The target was a putative group I salivary lipocalin from Rhipicephalus.

Target sequence: MFQIQRMAEERLWFIFLWTSILATQAGPAGRNYFNALDIRKFYRTRHPIWCLQTTERTQYTCKVDVTRIITRDYVIFSRLYYWYIAKVNNTLEGVFQTGEKKATNPDRMMVHFPKIMFTETEQVQYESTDSHCGVFLISSIAGTKHLELRVWNVSVHRVDRKCLAYFHFMAHKTRQLYKVLYNNTCQRIIQ

Starting minibinder sequence: MSEREKLYEKKSKEFKEELERMSKKHGGNMPETLAELHPSFLKLKGQFPDRFPDYAYELIEDHFK

All structures and outcomes described here were computational predictions, and none was confirmed by experiment.

## Variant 1: positions 34, 38 and 57

The binder first received Leu34→Met, His38→Leu and Tyr57→Asp. All three original residues touched the target's Trp83, while His38 hydrogen-bonded to target Tyr81, and Tyr57 to target Trp83 and the Gln59 backbone.

In silico, the variant greatly underperformed the starting design, which remained the running best. It could not be placed reliably on the target, so its contacts were unknown and no single substitution could be blamed.

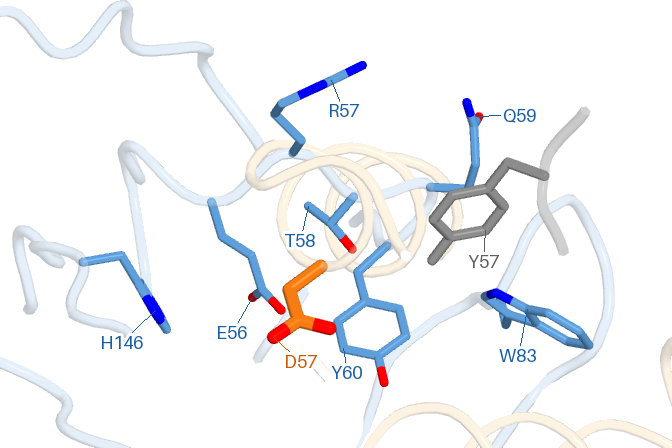
Tyr57→Asp laid onto the starting pose near target Gln59 and Trp83, with the old side chain gray, the new one orange and target residues blue. Here and below, any dashes link polar atoms that lie close in one sampled model; the text counts only contacts that most of the models share.

## Variant 2: position 42

Leu42→Met replaced a binder leucine that rested against the target's Phe113 and Ile116. This variant underperformed in silico. Methionine kept both contacts and also reached target Phe118, so the contacts did not explain the loss, though ordering a more flexible side chain may have carried a cost.

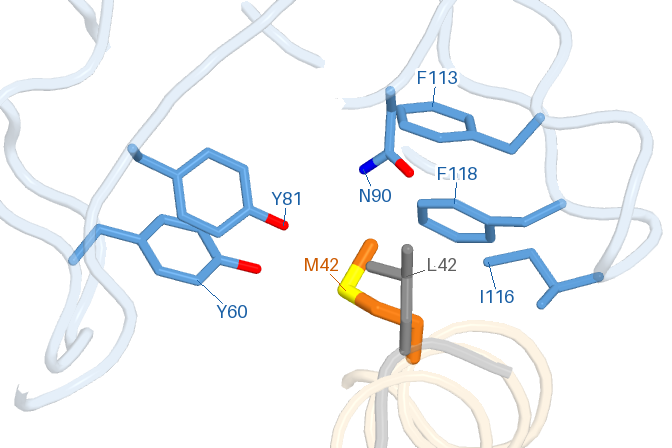
Leu42→Met beside target Phe113, Ile116 and Phe118.

## Variant 3: position 57

Tyr57→Phe removed only a hydroxyl. The binder's tyrosine lay against target Thr58, Gln59, Trp83 and Tyr84, hydrogen-bonding to Trp83 and the Gln59 backbone.

The result underperformed in silico by a wide margin. Phenylalanine lost both hydrogen bonds and touched only Gln59, suggesting that the hydroxyl held the whole ring in place.

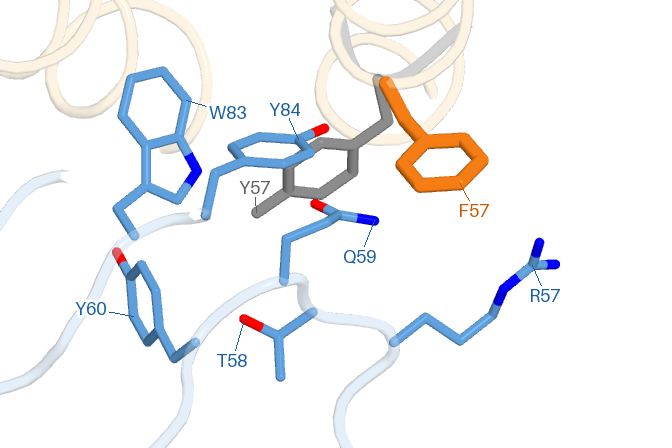
Tyr57→Phe among target Thr58, Gln59, Trp83 and Tyr84.

## Variant 4: position 53

Pro53→Arg altered a residue in the binder's third helix that had no lasting target contact. The variant outperformed the start in silico and became the running best.

Arginine lay along target Arg57 and hydrogen-bonded to its backbone, which apparently outweighed the proximity of like charges. Elsewhere, binder Glu61 engaged target Tyr84, while binder Lys43, Lys45 and Pro49 gave up some contact. Removing proline may also have let the helix settle differently.

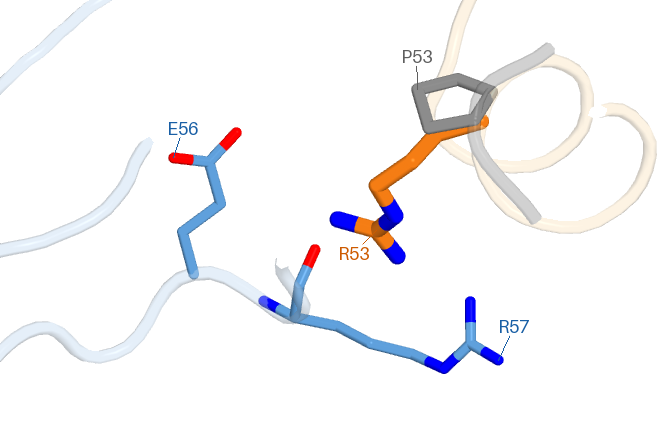
Pro53→Arg next to target Glu56 and Arg57.

## Variant 5: position 61

Glu61→Asp shortened a binder side chain that hydrogen-bonded to target Gln59 and Tyr84 and leaned on the latter. It outperformed the running best in silico and was carried forward.

Aspartate retained only the Tyr84 hydrogen bond, while binder Pro49 gained contact with target Ala142 and Thr144. The shorter side chain may have made that bond with less loss of freedom.

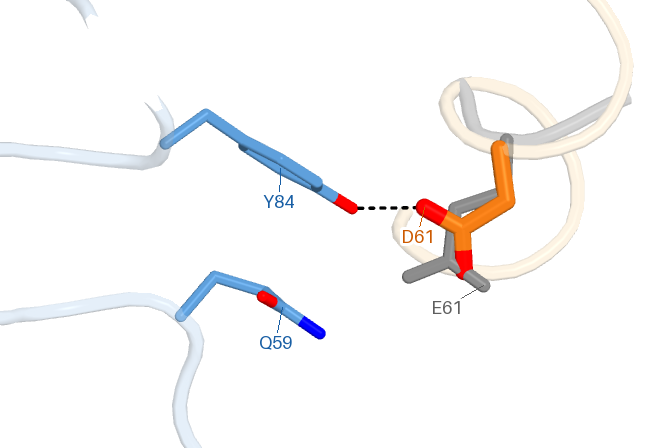
Glu61→Asp with target Gln59 and Tyr84.

## Variant 6: positions 47, 53 and 60

Gln47→Met, Arg53→Tyr and Ile60→Val came together. In the binder, Gln47 had grazed target Ala142, Arg53 had touched target Arg57, and Ile60 had sat against target Trp83 and Tyr84.

In silico, the combination underperformed heavily. Met47 found no stable partner, Tyr53 added a hydrogen bond to target Glu56, and Val60 lost Trp83. Poorer packing or the missing positive charge could have been responsible, but their effects were not separable.

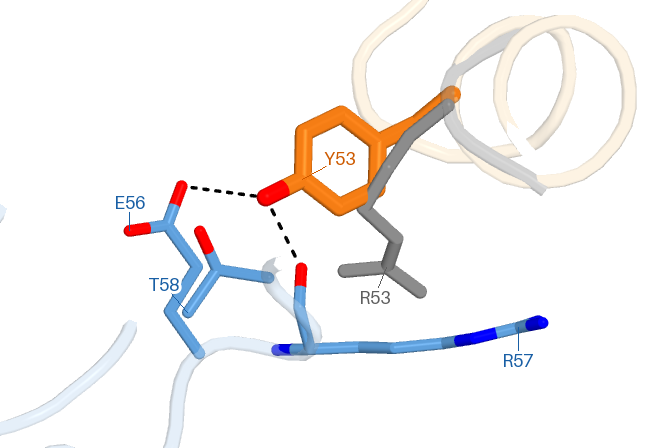
Arg53→Tyr near target Glu56, Arg57 and Thr58.

## Variant 7: position 31

Pro31→Glu changed a residue in the binder's second helix that touched target Ile85. Outperforming the running best in silico, this variant took its place. Glutamate touched the same isoleucine and formed no new bond, so the benefit may have come from freeing the helical backbone of proline's constraints.

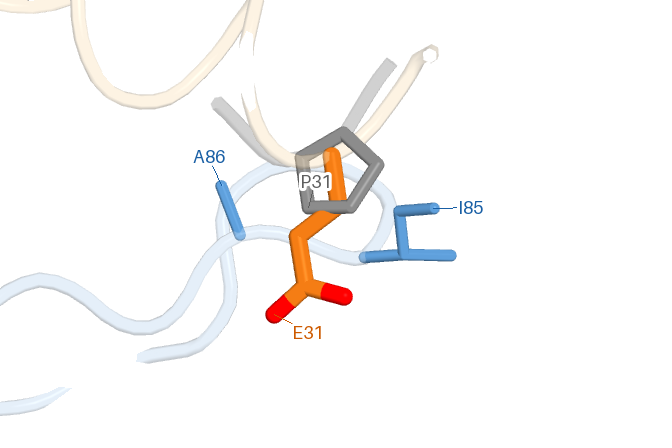
Pro31→Glu beside target Ile85 and Ala86.

## Variant 8: positions 34, 39 and 61

This variant combined Leu34→Met, Pro39→Trp and Asp61→Phe. Binder Leu34 had contacted target Trp83 and Tyr84, Pro39 had brushed target Ile116, and Asp61 had hydrogen-bonded to target Tyr84.

It underperformed severely in silico. Met34 kept leucine's partners, and Trp39 spread over target Val88, Asn90, Lys115 and Ile116, but Phe61 made no persistent contact. The lost hydrogen bond or tryptophan's bulk may have outweighed the added packing.

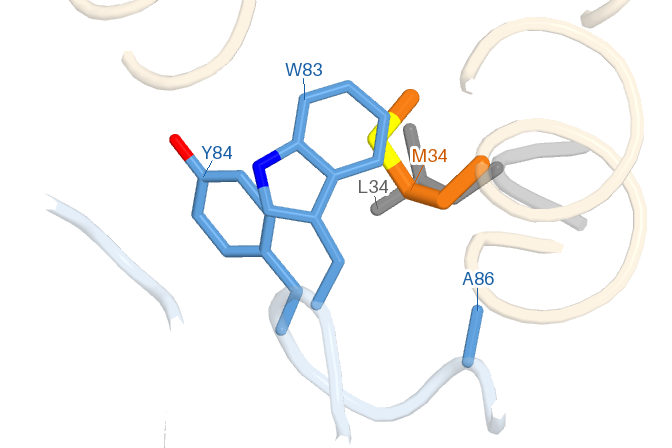
Leu34→Met against target Trp83 and Tyr84.

## Variant 9: position 31

Glu31→Arg reversed the charge of the binder residue resting on target Ile85. The variant matched the running best in silico, and Glu31 stayed. Arginine also touched Ile85. Since opposite charges fared alike, the earlier gain here probably came from removing proline.

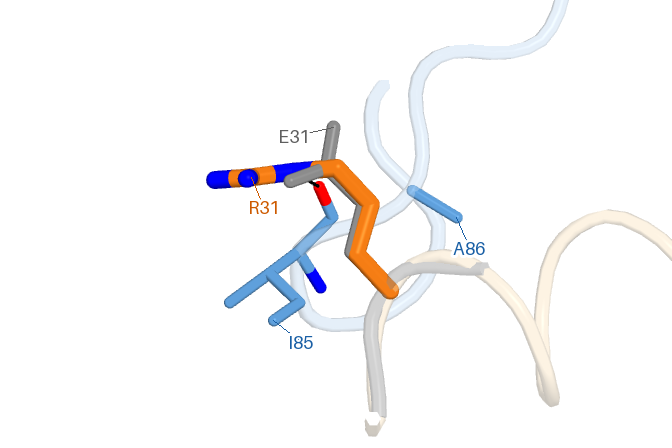
Glu31→Arg near target Ile85 and Ala86.

## Variant 10: position 34

Leu34→Tyr put an aromatic ring where the binder's leucine met target Trp83 and Tyr84. Performance in silico was essentially unchanged, so leucine was retained.

Tyrosine additionally reached target Ile85, but binder Met30 lost target Tyr84 and Ile85, and binder Pro49 lost target Ala142. The gains and losses seemed to cancel.

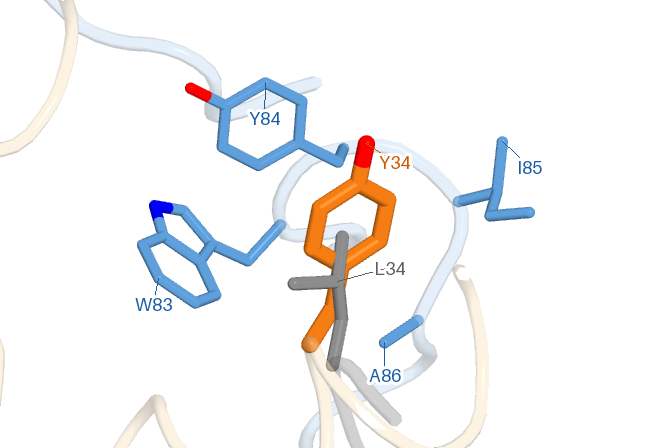
Leu34→Tyr alongside target Trp83, Tyr84 and Ile85.

## Variant 11: positions 53, 57 and 61

Arg53→Trp, Tyr57→Phe and Asp61→Val made the binder's third helix more hydrophobic. The original residues had hydrogen-bonded to the target at the Arg57 and Gln59 backbones, Trp83 and Tyr84.

Together they greatly underperformed in silico. Trp53 preserved the bond to target Arg57, but Phe57 made no hydrogen bonds and Val61 had no stable contact. Tyr57→Phe had been very costly alone and could plausibly account for much of the decline.

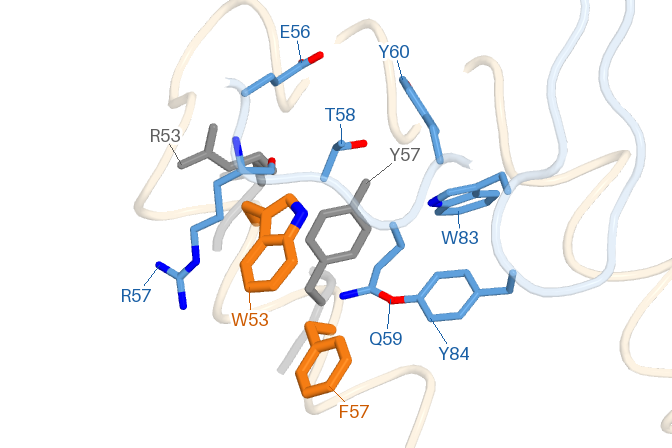
Tyr57→Phe and Arg53→Trp with target Arg57, Gln59, Trp83 and Tyr84.

## Variant 12: positions 34, 43 and 57

Next came Leu34→Tyr, Lys43→Asn and Tyr57→Glu. Binder Leu34 and Tyr57 had shared target Trp83 and Tyr84, while Lys43 had touched target Ile116.

In silico, this set underperformed by a large margin. Tyr34 again reached target Ile85 as binder Met30 lost contact, Asn43 hydrogen-bonded to the target's Met117 backbone, and Glu57 touched only target Gln59. Because Leu34→Tyr was neutral alone, losing Tyr57 seemed the likeliest cause, although Asn43 was never tested separately.

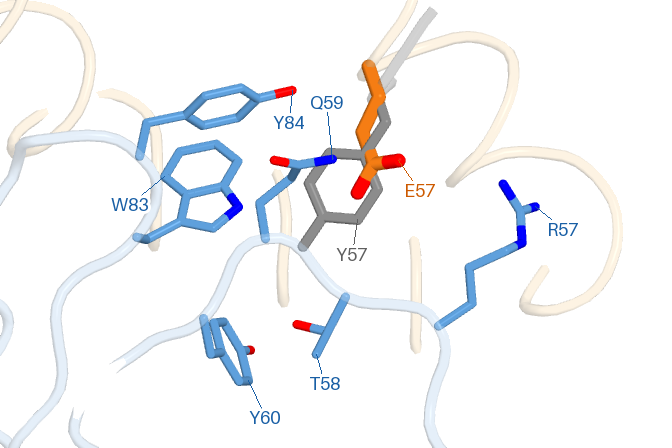
Tyr57→Glu near target Gln59, Trp83 and Tyr84.

## Variant 13: position 30

Met30→Ile introduced a branched side chain where the binder lay against target Tyr84 and Ile85. The variant was about level with the running best in silico and was not adopted. Isoleucine touched only Ile85, suggesting that methionine's contact with Tyr84 contributed little.

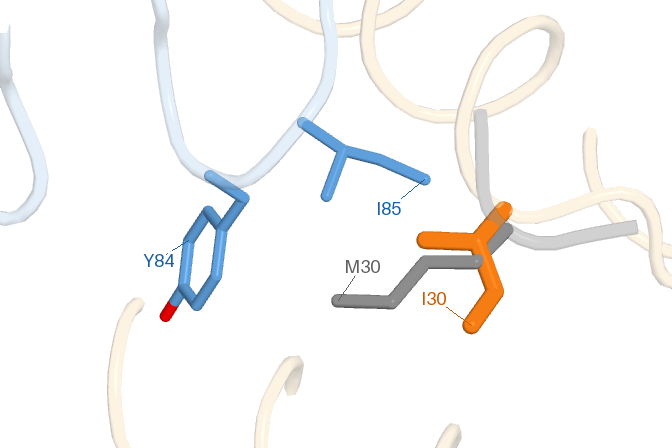
Met30→Ile beside target Tyr84 and Ile85.

## Variant 14: positions 45, 53 and 57

Lys45→Phe, Arg53→Lys and Tyr57→Asp were applied together. Binder Lys45 had formed a salt bridge with target Glu56, Arg53 had bonded to the target's Arg57 backbone, and Tyr57 had linked target Gln59 and Trp83.

The variant underperformed in silico. Phe45 only skimmed Glu56, while Lys53 kept the backbone bond but sat near the like charge of target Arg57. Asp57 lost Trp83 and hydrogen-bonded to target Tyr84, which binder Asp61 no longer did. Losing the salt bridge and the tyrosine may both have mattered.

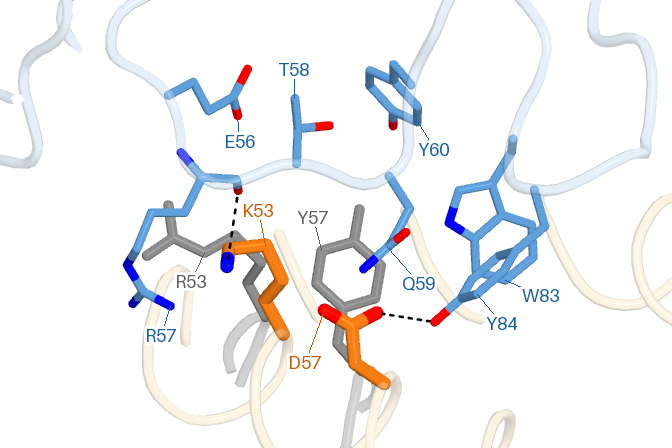
Tyr57→Asp and Arg53→Lys with target Glu56, Arg57, Gln59 and Tyr84.

## Variant 15: position 34

Leu34→Phe again enlarged the binder residue facing target Trp83 and Tyr84. It made no appreciable difference in silico, and the running best stood.

Phenylalanine added target Ile85, and binder Leu37 reached Trp83. However, binder Met30 lost Tyr84, and binder Pro49 left target Ala142 and Thr144. As with tyrosine, the ring appeared to redistribute packing without improving it.

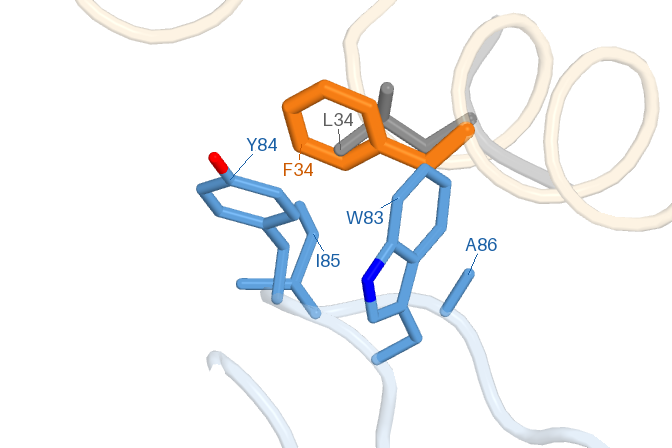
Leu34→Phe against target Trp83, Tyr84 and Ile85.

## Variant 16: positions 45, 46 and 49

Lys45→His, Gly46→Leu and Pro49→Gly altered the binder's second helix and the following loop. Lys45 had paired with target Glu56, Gly46 had scarcely reached target Phe118, and Pro49 had rested on target Ala142 and Thr144.

This combination outperformed the running best in silico, and all three substitutions were kept. His45 hydrogen-bonded to Glu56, Leu46 nestled against target Phe113, Ile116, Phe118 and Glu120, and Gly49 largely released proline's partners. Binder Lys43 and Gln47 also met Phe118, and binder Arg53 formed a salt bridge with Glu56. Filling the space over a hydrophobic patch was a plausible explanation, but no variant isolated it.

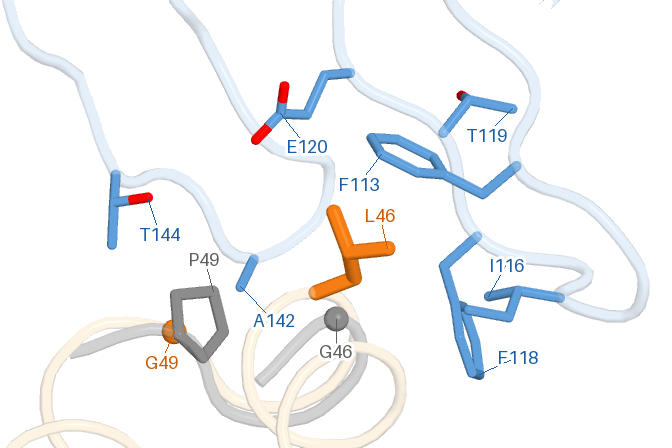
Gly46→Leu and Pro49→Gly near target Phe113, Ile116, Phe118, Ala142 and Thr144.

## Variant 17: position 42

Leu42→Val shortened the binder side chain touching target Phe113 and Ile116. In silico the two designs performed about equally, so Leu42 remained.

Valine kept both partners. Binder Glu31 gained target Ala86, while binder Leu46 lost target Ile116 and Glu120. A smaller branched residue apparently sufficed in this setting.

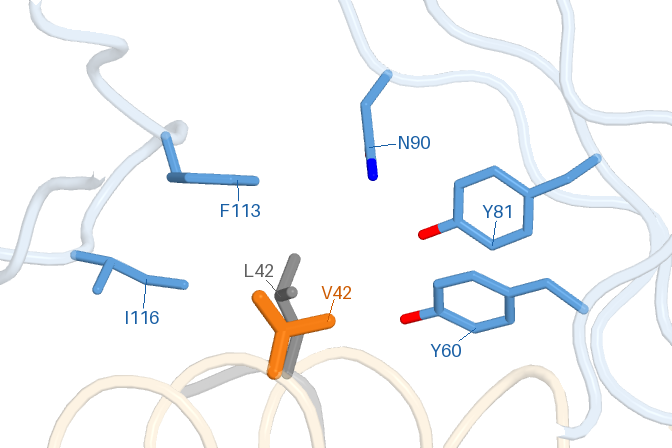
Leu42→Val beside target Phe113 and Ile116.

## The overall best and what the predictions favored

Variant 16 was the overall best and far outperformed the start in silico. It carried Pro31→Glu, Lys45→His, Gly46→Leu, Pro49→Gly, Pro53→Arg and Glu61→Asp, and its interface was predicted with confidence.

Final sequence: MSEREKLYEKKSKEFKEELERMSKKHGGNMEETLAELHPSFLKLHLQFGDRFRDYAYELIDDHFK

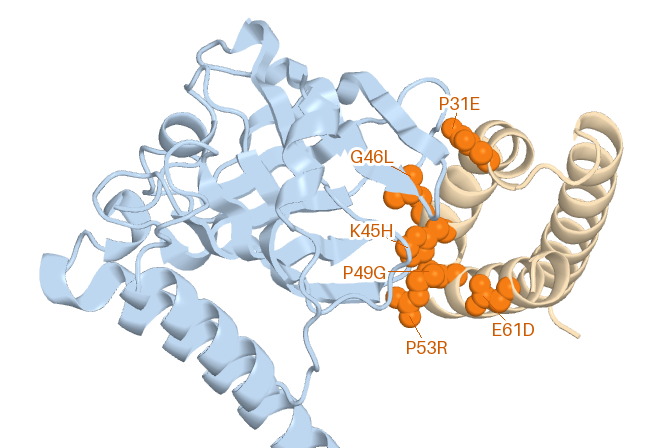
The whole final complex, with the target pale blue, the binder pale orange and side chains that differ from the start as orange spheres.

Above all, the predictions favored tyrosine at binder position 57, with its ring against target Trp83 and Tyr84 and hydrogen bonds to Trp83 and the Gln59 backbone. Every variant lacking it underperformed. Binder Leu34, His38, Phe41 and Ile60 surrounded the same tryptophan, although only position 34 was varied alone, accepting leucine or an aromatic ring.

On the polar side, the predictions favored arginine at binder position 53, facing target Glu56 and the Arg57 backbone, and aspartate over glutamate at 61, facing target Tyr84. Binder Asp54, never varied, formed a salt bridge with target Arg57. Over the target's Phe113, Ile116 and Phe118 patch, they favored a branched aliphatic residue at binder position 42, along with Leu46 in the company of His45 and Gly49.

Binder positions 30 and 31 were more tolerant, though proline at 31 was disfavored. The other choices predicted to be worth avoiding were proline at 53, methionine at 42 and even the conservative phenylalanine at 57. Hydrophobic residues at 61 also looked unfavorable, but were seen only alongside other substitutions.